A nanobody against bacterial ribonuclease 3

The starting design is a 115-residue nanobody lying across a mostly helical face of bacterial ribonuclease 3, an enzyme that cuts double-stranded RNA. The structures and binding effects described here are inferred by computation, and none has been measured.

The target sequence is MVKTLPKLEKLFKNNELFTLALTHRSYLNEHSEVKESNERVEFLGDAILSFIVSRYLYLKYPDKPEGQLTLFRTKLVQTATLGKLAKELLIGDQLYLSKGEETNGGRSNVALLANSYEAVLGALLLDQGLEACERFVTETLLSRAEELLEESPVDAKSELQEKVQAGGLPSPLYETVAAQGPDHAKIFTVVVKVEGKVLGEGKGRSKQEAEQKAAAAGLSGTN

The starting nanobody is QVQLQESGGGLVQPGGSLRLSCAASGSLKDINQVGWYRQPPGKQREWVATIVSEIPPRYADSVKGRFAISRDNAKNTVYLQMNDLKPEDTAVYYCNAFRLFQFSWGQGTQVTVSS

Numbering runs sequentially along each chain, without an antibody scheme. CDR3 lays F98, F101 and F103 over the target's stretch from I52 to K60. CDR2 sets V52, S53 and I55 around target E139, and R58 pairs with target E147. The framework joins in, with Y37 hydrogen-bonding to target K60 and E146, and W47 resting on E146 and E147.

The first trial combines Q33→E, F98→Y and L100→F, a set worth a look because it improves predicted binding. Q33 in CDR1 only grazes the target, whereas E33 hydrogen-bonds to target Y56 and forms a salt bridge with K60. In CDR3, Y98's hydroxyl and F100's backbone both hydrogen-bond to target E134. The added polar pairing plausibly helps, though no substitution can be credited alone. This becomes the parent sequence, the best so far and the base for further changes.

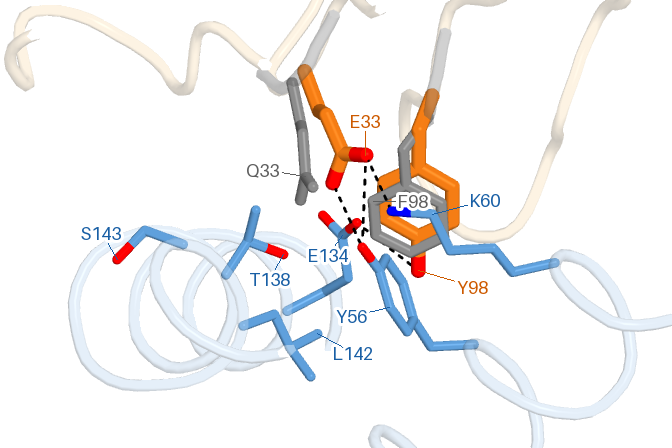
Binder Q33→E and F98→Y near target Y56, K60 and E134, with old side chains gray, new ones orange and target residues blue. The close-ups each come from a single predicted structure, whose polar contacts are dashed; the text follows the consensus of the predictions, so the two can differ.

Together, I55→S, P56→A and F103→S are a predicted loss for binding. The variant has no reliable docked position. Removing I55 from target E139 and F103 from target Y56, L59 and K60 may strip too much nonpolar surface at once. The parent stays.

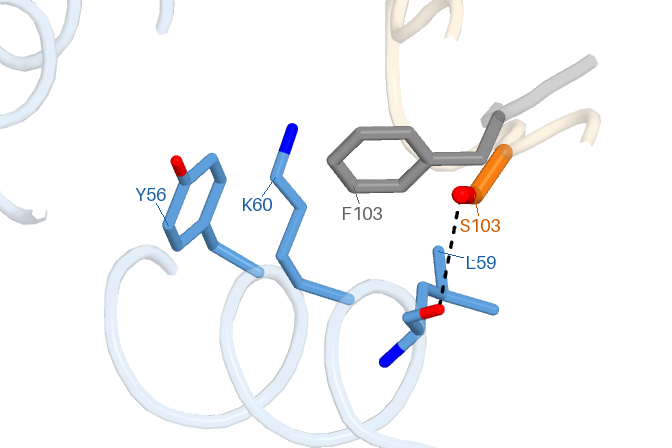
Binder F103→S beside target Y56, L59 and K60.

With N32→A and F101→N, the binder is expected to hold the target much more avidly. Position 32 gives up a hydrogen bond to target E134. F101 lies against target F51, I52, R55, L130 and E134, while N101 just brushes R55 and L59. Y98 also loses its bond to E134, so the contacts do not explain the gain. Both substitutions enter the parent.

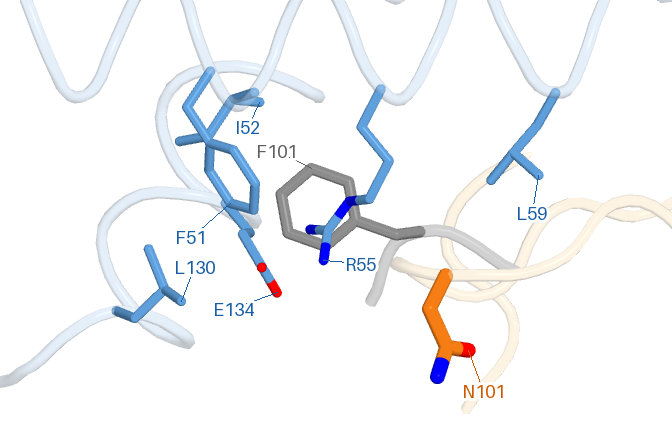
Binder F101→N among target F51, I52, R55, L59, L130 and E134.

I55→D merits attention because it severely impairs modelled binding. The isoleucine rests on target L5 and E139. Aspartate hardly reaches the surface, and the binder's V52 loses its hold on target T138 and E139. A carboxylate probably fares badly so near a glutamate, and it is not kept.

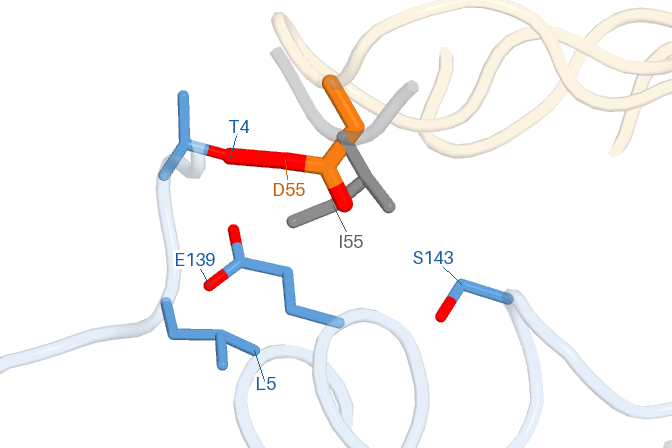
Binder I55→D near target L5, E139 and S143.

F103→V is a computed gain for binding. Valine gives up the ring's contact with target Y56 but still covers L59 and K60, and the binder's N96 gains a hydrogen bond to K60. A compact hydrophobe may let CDR3 settle closer to that lysine. V103 joins the parent.

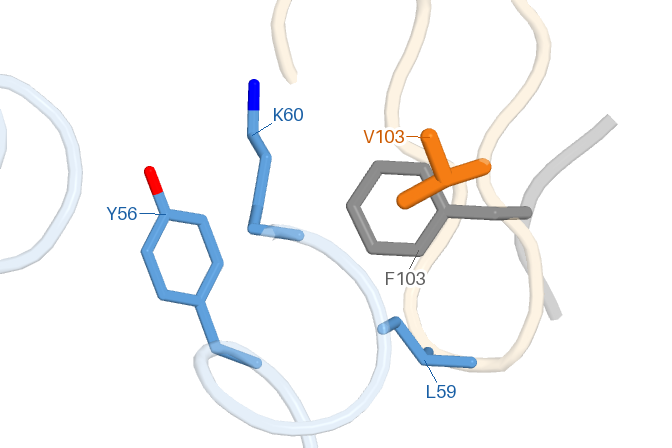
Binder F103→V beside target Y56, L59 and K60.

With R58→S, Y98→T and F100→Y, the binder is predicted to bind far less avidly. S58 cannot replace the salt bridge to target E147. T98 still meets target Y56, and Y100 still lies on E134 and R135, but the backbone hydrogen bond that F100 now makes to target R55 disappears. Either lost interaction could matter, and the parent stands.

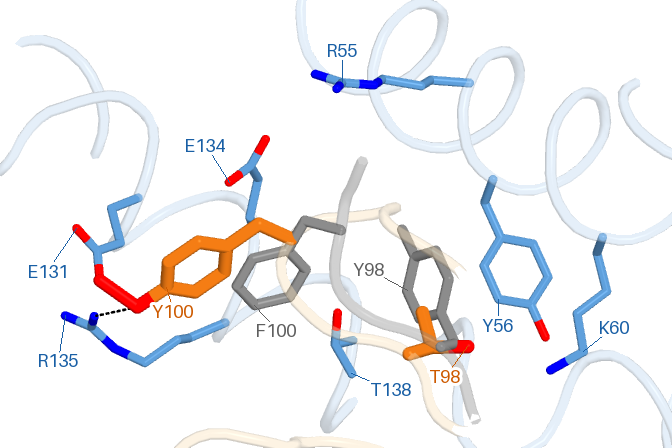
Binder Y98→T and F100→Y near target R55, Y56, E134 and R135.

The CDR2 set V52→F, S53→M and I55→V deserves a look because it sharply weakens predicted binding. F52 shifts from target E139 to T138, M53 cannot make serine's hydrogen bond to E139, and V55 falls away from L5 and E139. The loop's grip around that glutamate seems to come apart, and the set is dropped.

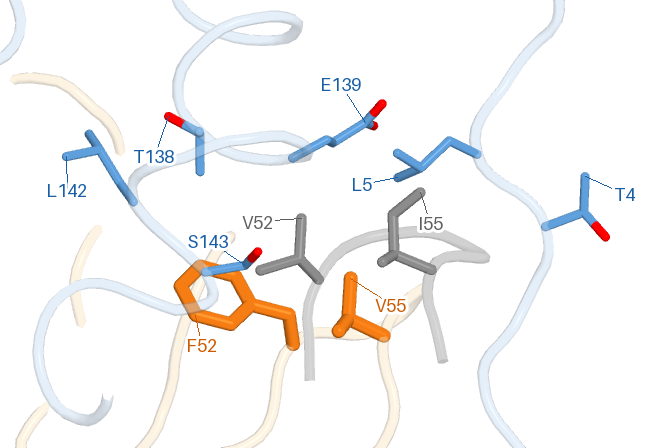
Binder V52→F and I55→V near target L5, T138, E139 and S143.

Combining T50→Q, V52→D and P56→V is a large modelled loss. Q50 bonds to the backbone of target S143, while D52 pairs with target K3 and V56 leans on it. But valine's packing on target E139 and S143 is gone, as is E33's bond to target Y56. The new contacts apparently do not compensate, so the parent is unchanged.

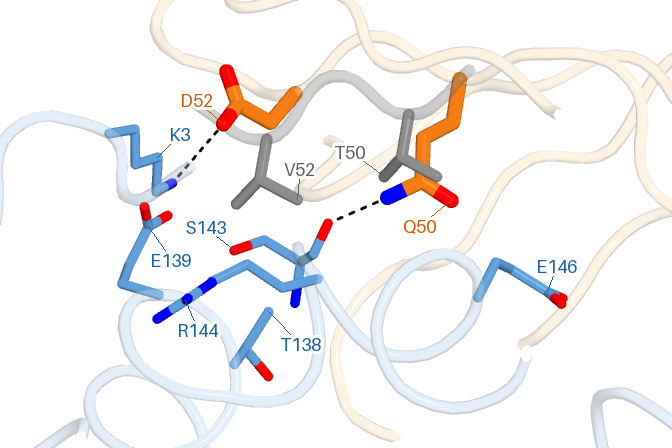
Binder T50→Q and V52→D near target K3, E139 and S143.

With V52→I alone, the binder is expected to bind much less tightly. Isoleucine keeps target S143 but loses E139. Since it adds only one carbon, the fit here appears very exacting, and valine stays.

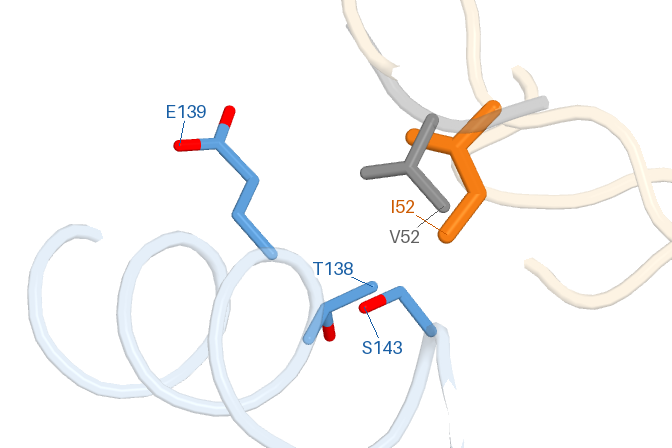
Binder V52→I beside target T138, E139 and S143.

T50→I is of interest because it lowers computed affinity. Threonine in CDR2 skims target S143 and E146, while isoleucine makes no lasting contact. Framework Q44 and W47 gain hydrogen bonds to target K64 and E150, so the contacts give no clear cause. T50 is retained.

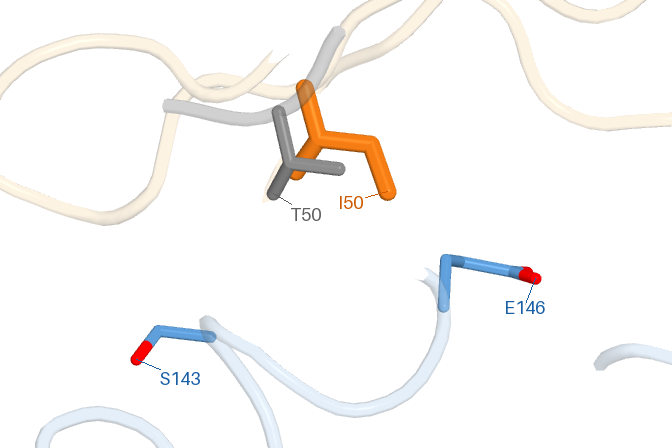
Binder T50→I near target S143 and E146.

P56→N is a predicted loss for binding. The proline has no consistent partner, and asparagine only grazes target V2, while the binder's I55 moves from target L5 to K3. Proline may serve by holding CDR2 in shape, and it remains.

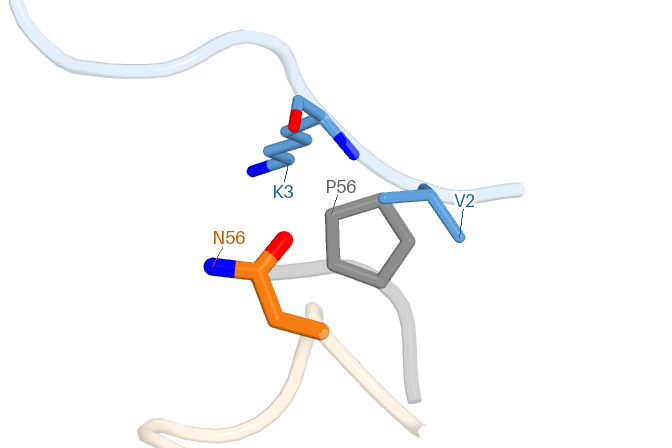
Binder P56→N near target V2 and K3.

With N101→L, the binder may well bind far less avidly, according to the prediction. Leucine presses on target R55, which asparagine merely brushes, so more contact again fails to help. Since phenylalanine also left this position in an improved design, a smaller polar residue may suit it better than a hydrophobe. The parent keeps N101.

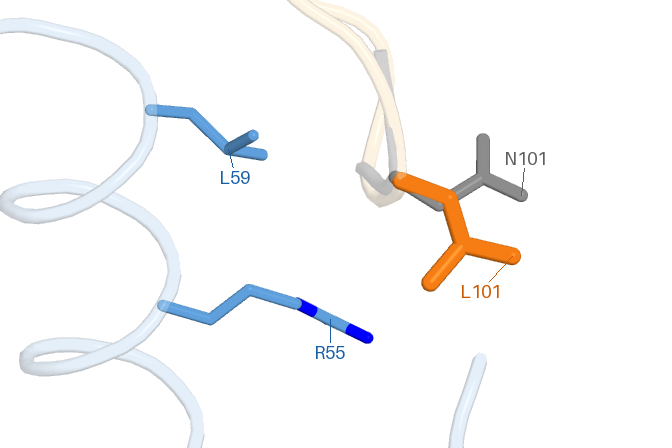
Binder N101→L beside target R55 and L59.

The CDR1 pair A32→N and E33→W is worth examining because it greatly impairs predicted binding. No dependable pose emerges. Asparagine at 32 is present in earlier designs that dock, so suspicion falls on tryptophan, which adds bulk and removes the carboxylate serving target Y56 and K60. Neither is adopted.

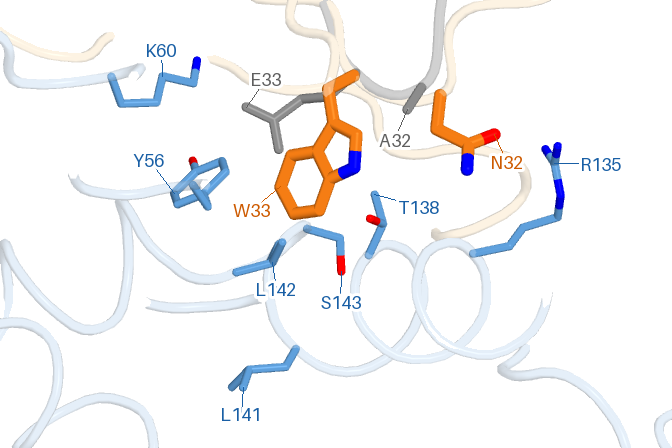
Binder A32→N and E33→W laid onto the parent's pose, near target Y56, K60 and T138.

R58→Y is a computed loss for binding. Tyrosine touches target K3, S143, R144 and E147, hydrogen-bonds to R144 and removes the proximity of two positive charges. It also forfeits the salt bridge to E147, which seems to be worth more. Arginine stays.

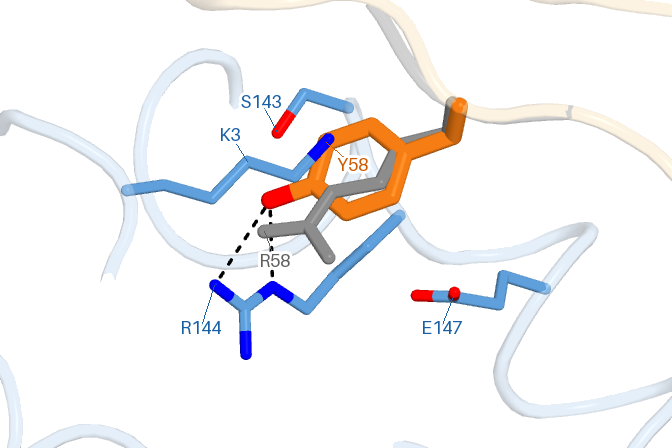
Binder R58→Y among target K3, S143, R144 and E147.

With E33→K, I55→D and V103→A, the binder is expected to bind far more weakly. It cannot be placed with confidence. Lysine would face target K60 with a like charge, D55 is already unfavorable alone, and alanine offers less to target L59 and K60. The parent carries on.

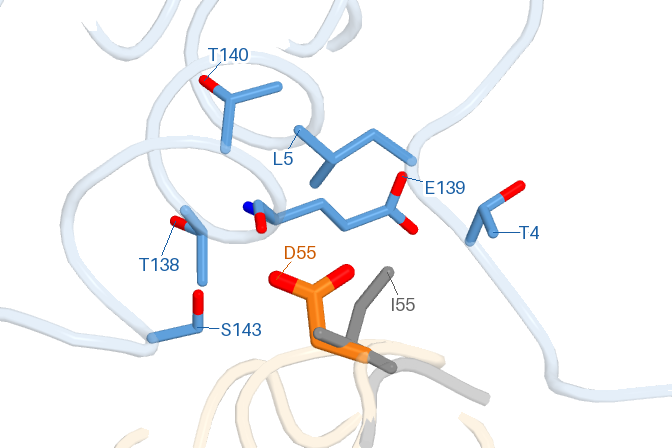
Binder I55→D laid onto the parent's pose, near target L5, E139 and S143.

The CDR3 set Y98→K, F100→W and N101→I warrants a look because it badly impairs modelled binding. The pose is again uncertain, so any reason is conjecture. Lysine removes the ring on target Y56, tryptophan enlarges the one on E134 and R135, and isoleucine puts a hydrophobe back at 101. None is kept.

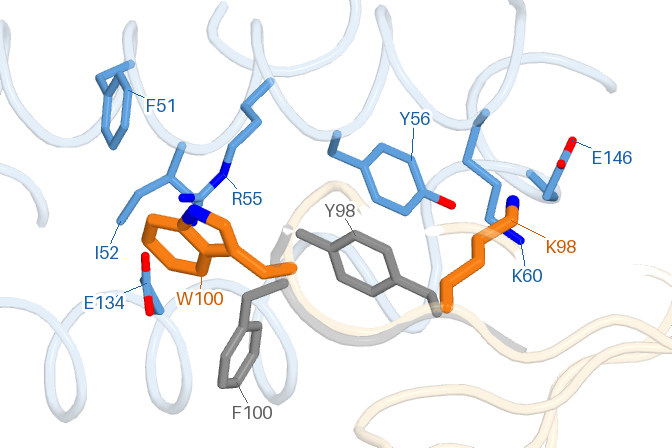
Binder Y98→K and F100→W laid onto the parent's pose, near target R55, Y56 and E134.

The best design overall is the parent established in the fifth trial, carrying N32→A, Q33→E, F98→Y, L100→F, F101→N and F103→V. Its interface is confidently modelled, and it is predicted to bind far better than the starting design.

Its sequence is QVQLQESGGGLVQPGGSLRLSCAASGSLKDIAEVGWYRQPPGKQREWVATIVSEIPPRYADSVKGRFAISRDNAKNTVYLQMNDLKPEDTAVYYCNAYRFNQVSWGQGTQVTVSS

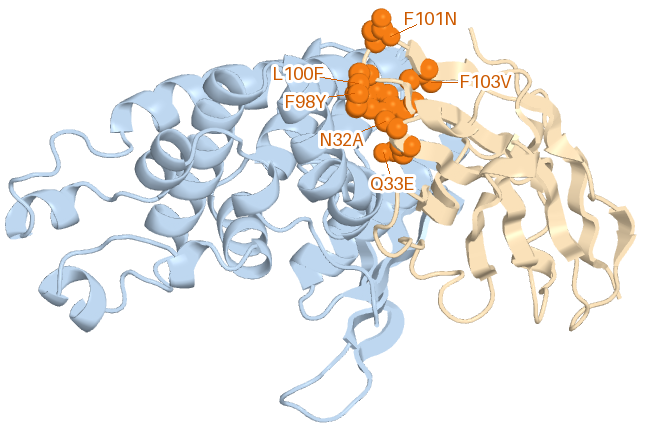
The final complex, with the target pale blue, the binder pale orange and side chains that differ from the start as orange spheres.

Around target Y56, L59 and K60, the predictions favor a binder with glutamate at 33, an aromatic ring at 98 and a compact hydrophobe at 103, supported by hydrogen bonds from Y37 and N96 to K60. They also favor F100 over target E134 and R135, with small A32 and polar N101. Of all these, only V103 and N101 have support from single substitutions.

Around target E139, the preference is for CDR2 as it began, with V52 and I55 packing, S53 hydrogen-bonding, and T50 and P56 left alone. Target E147 is best met by positive charge, from the binder's R58 and K64, with W47 alongside. The changes to avoid are an acid at 55, extra bulk at 52, leucine at 101 and loss of the charge at 33 or 58. On this surface, the predictions appear to reward close fit and matched charge more than added contact.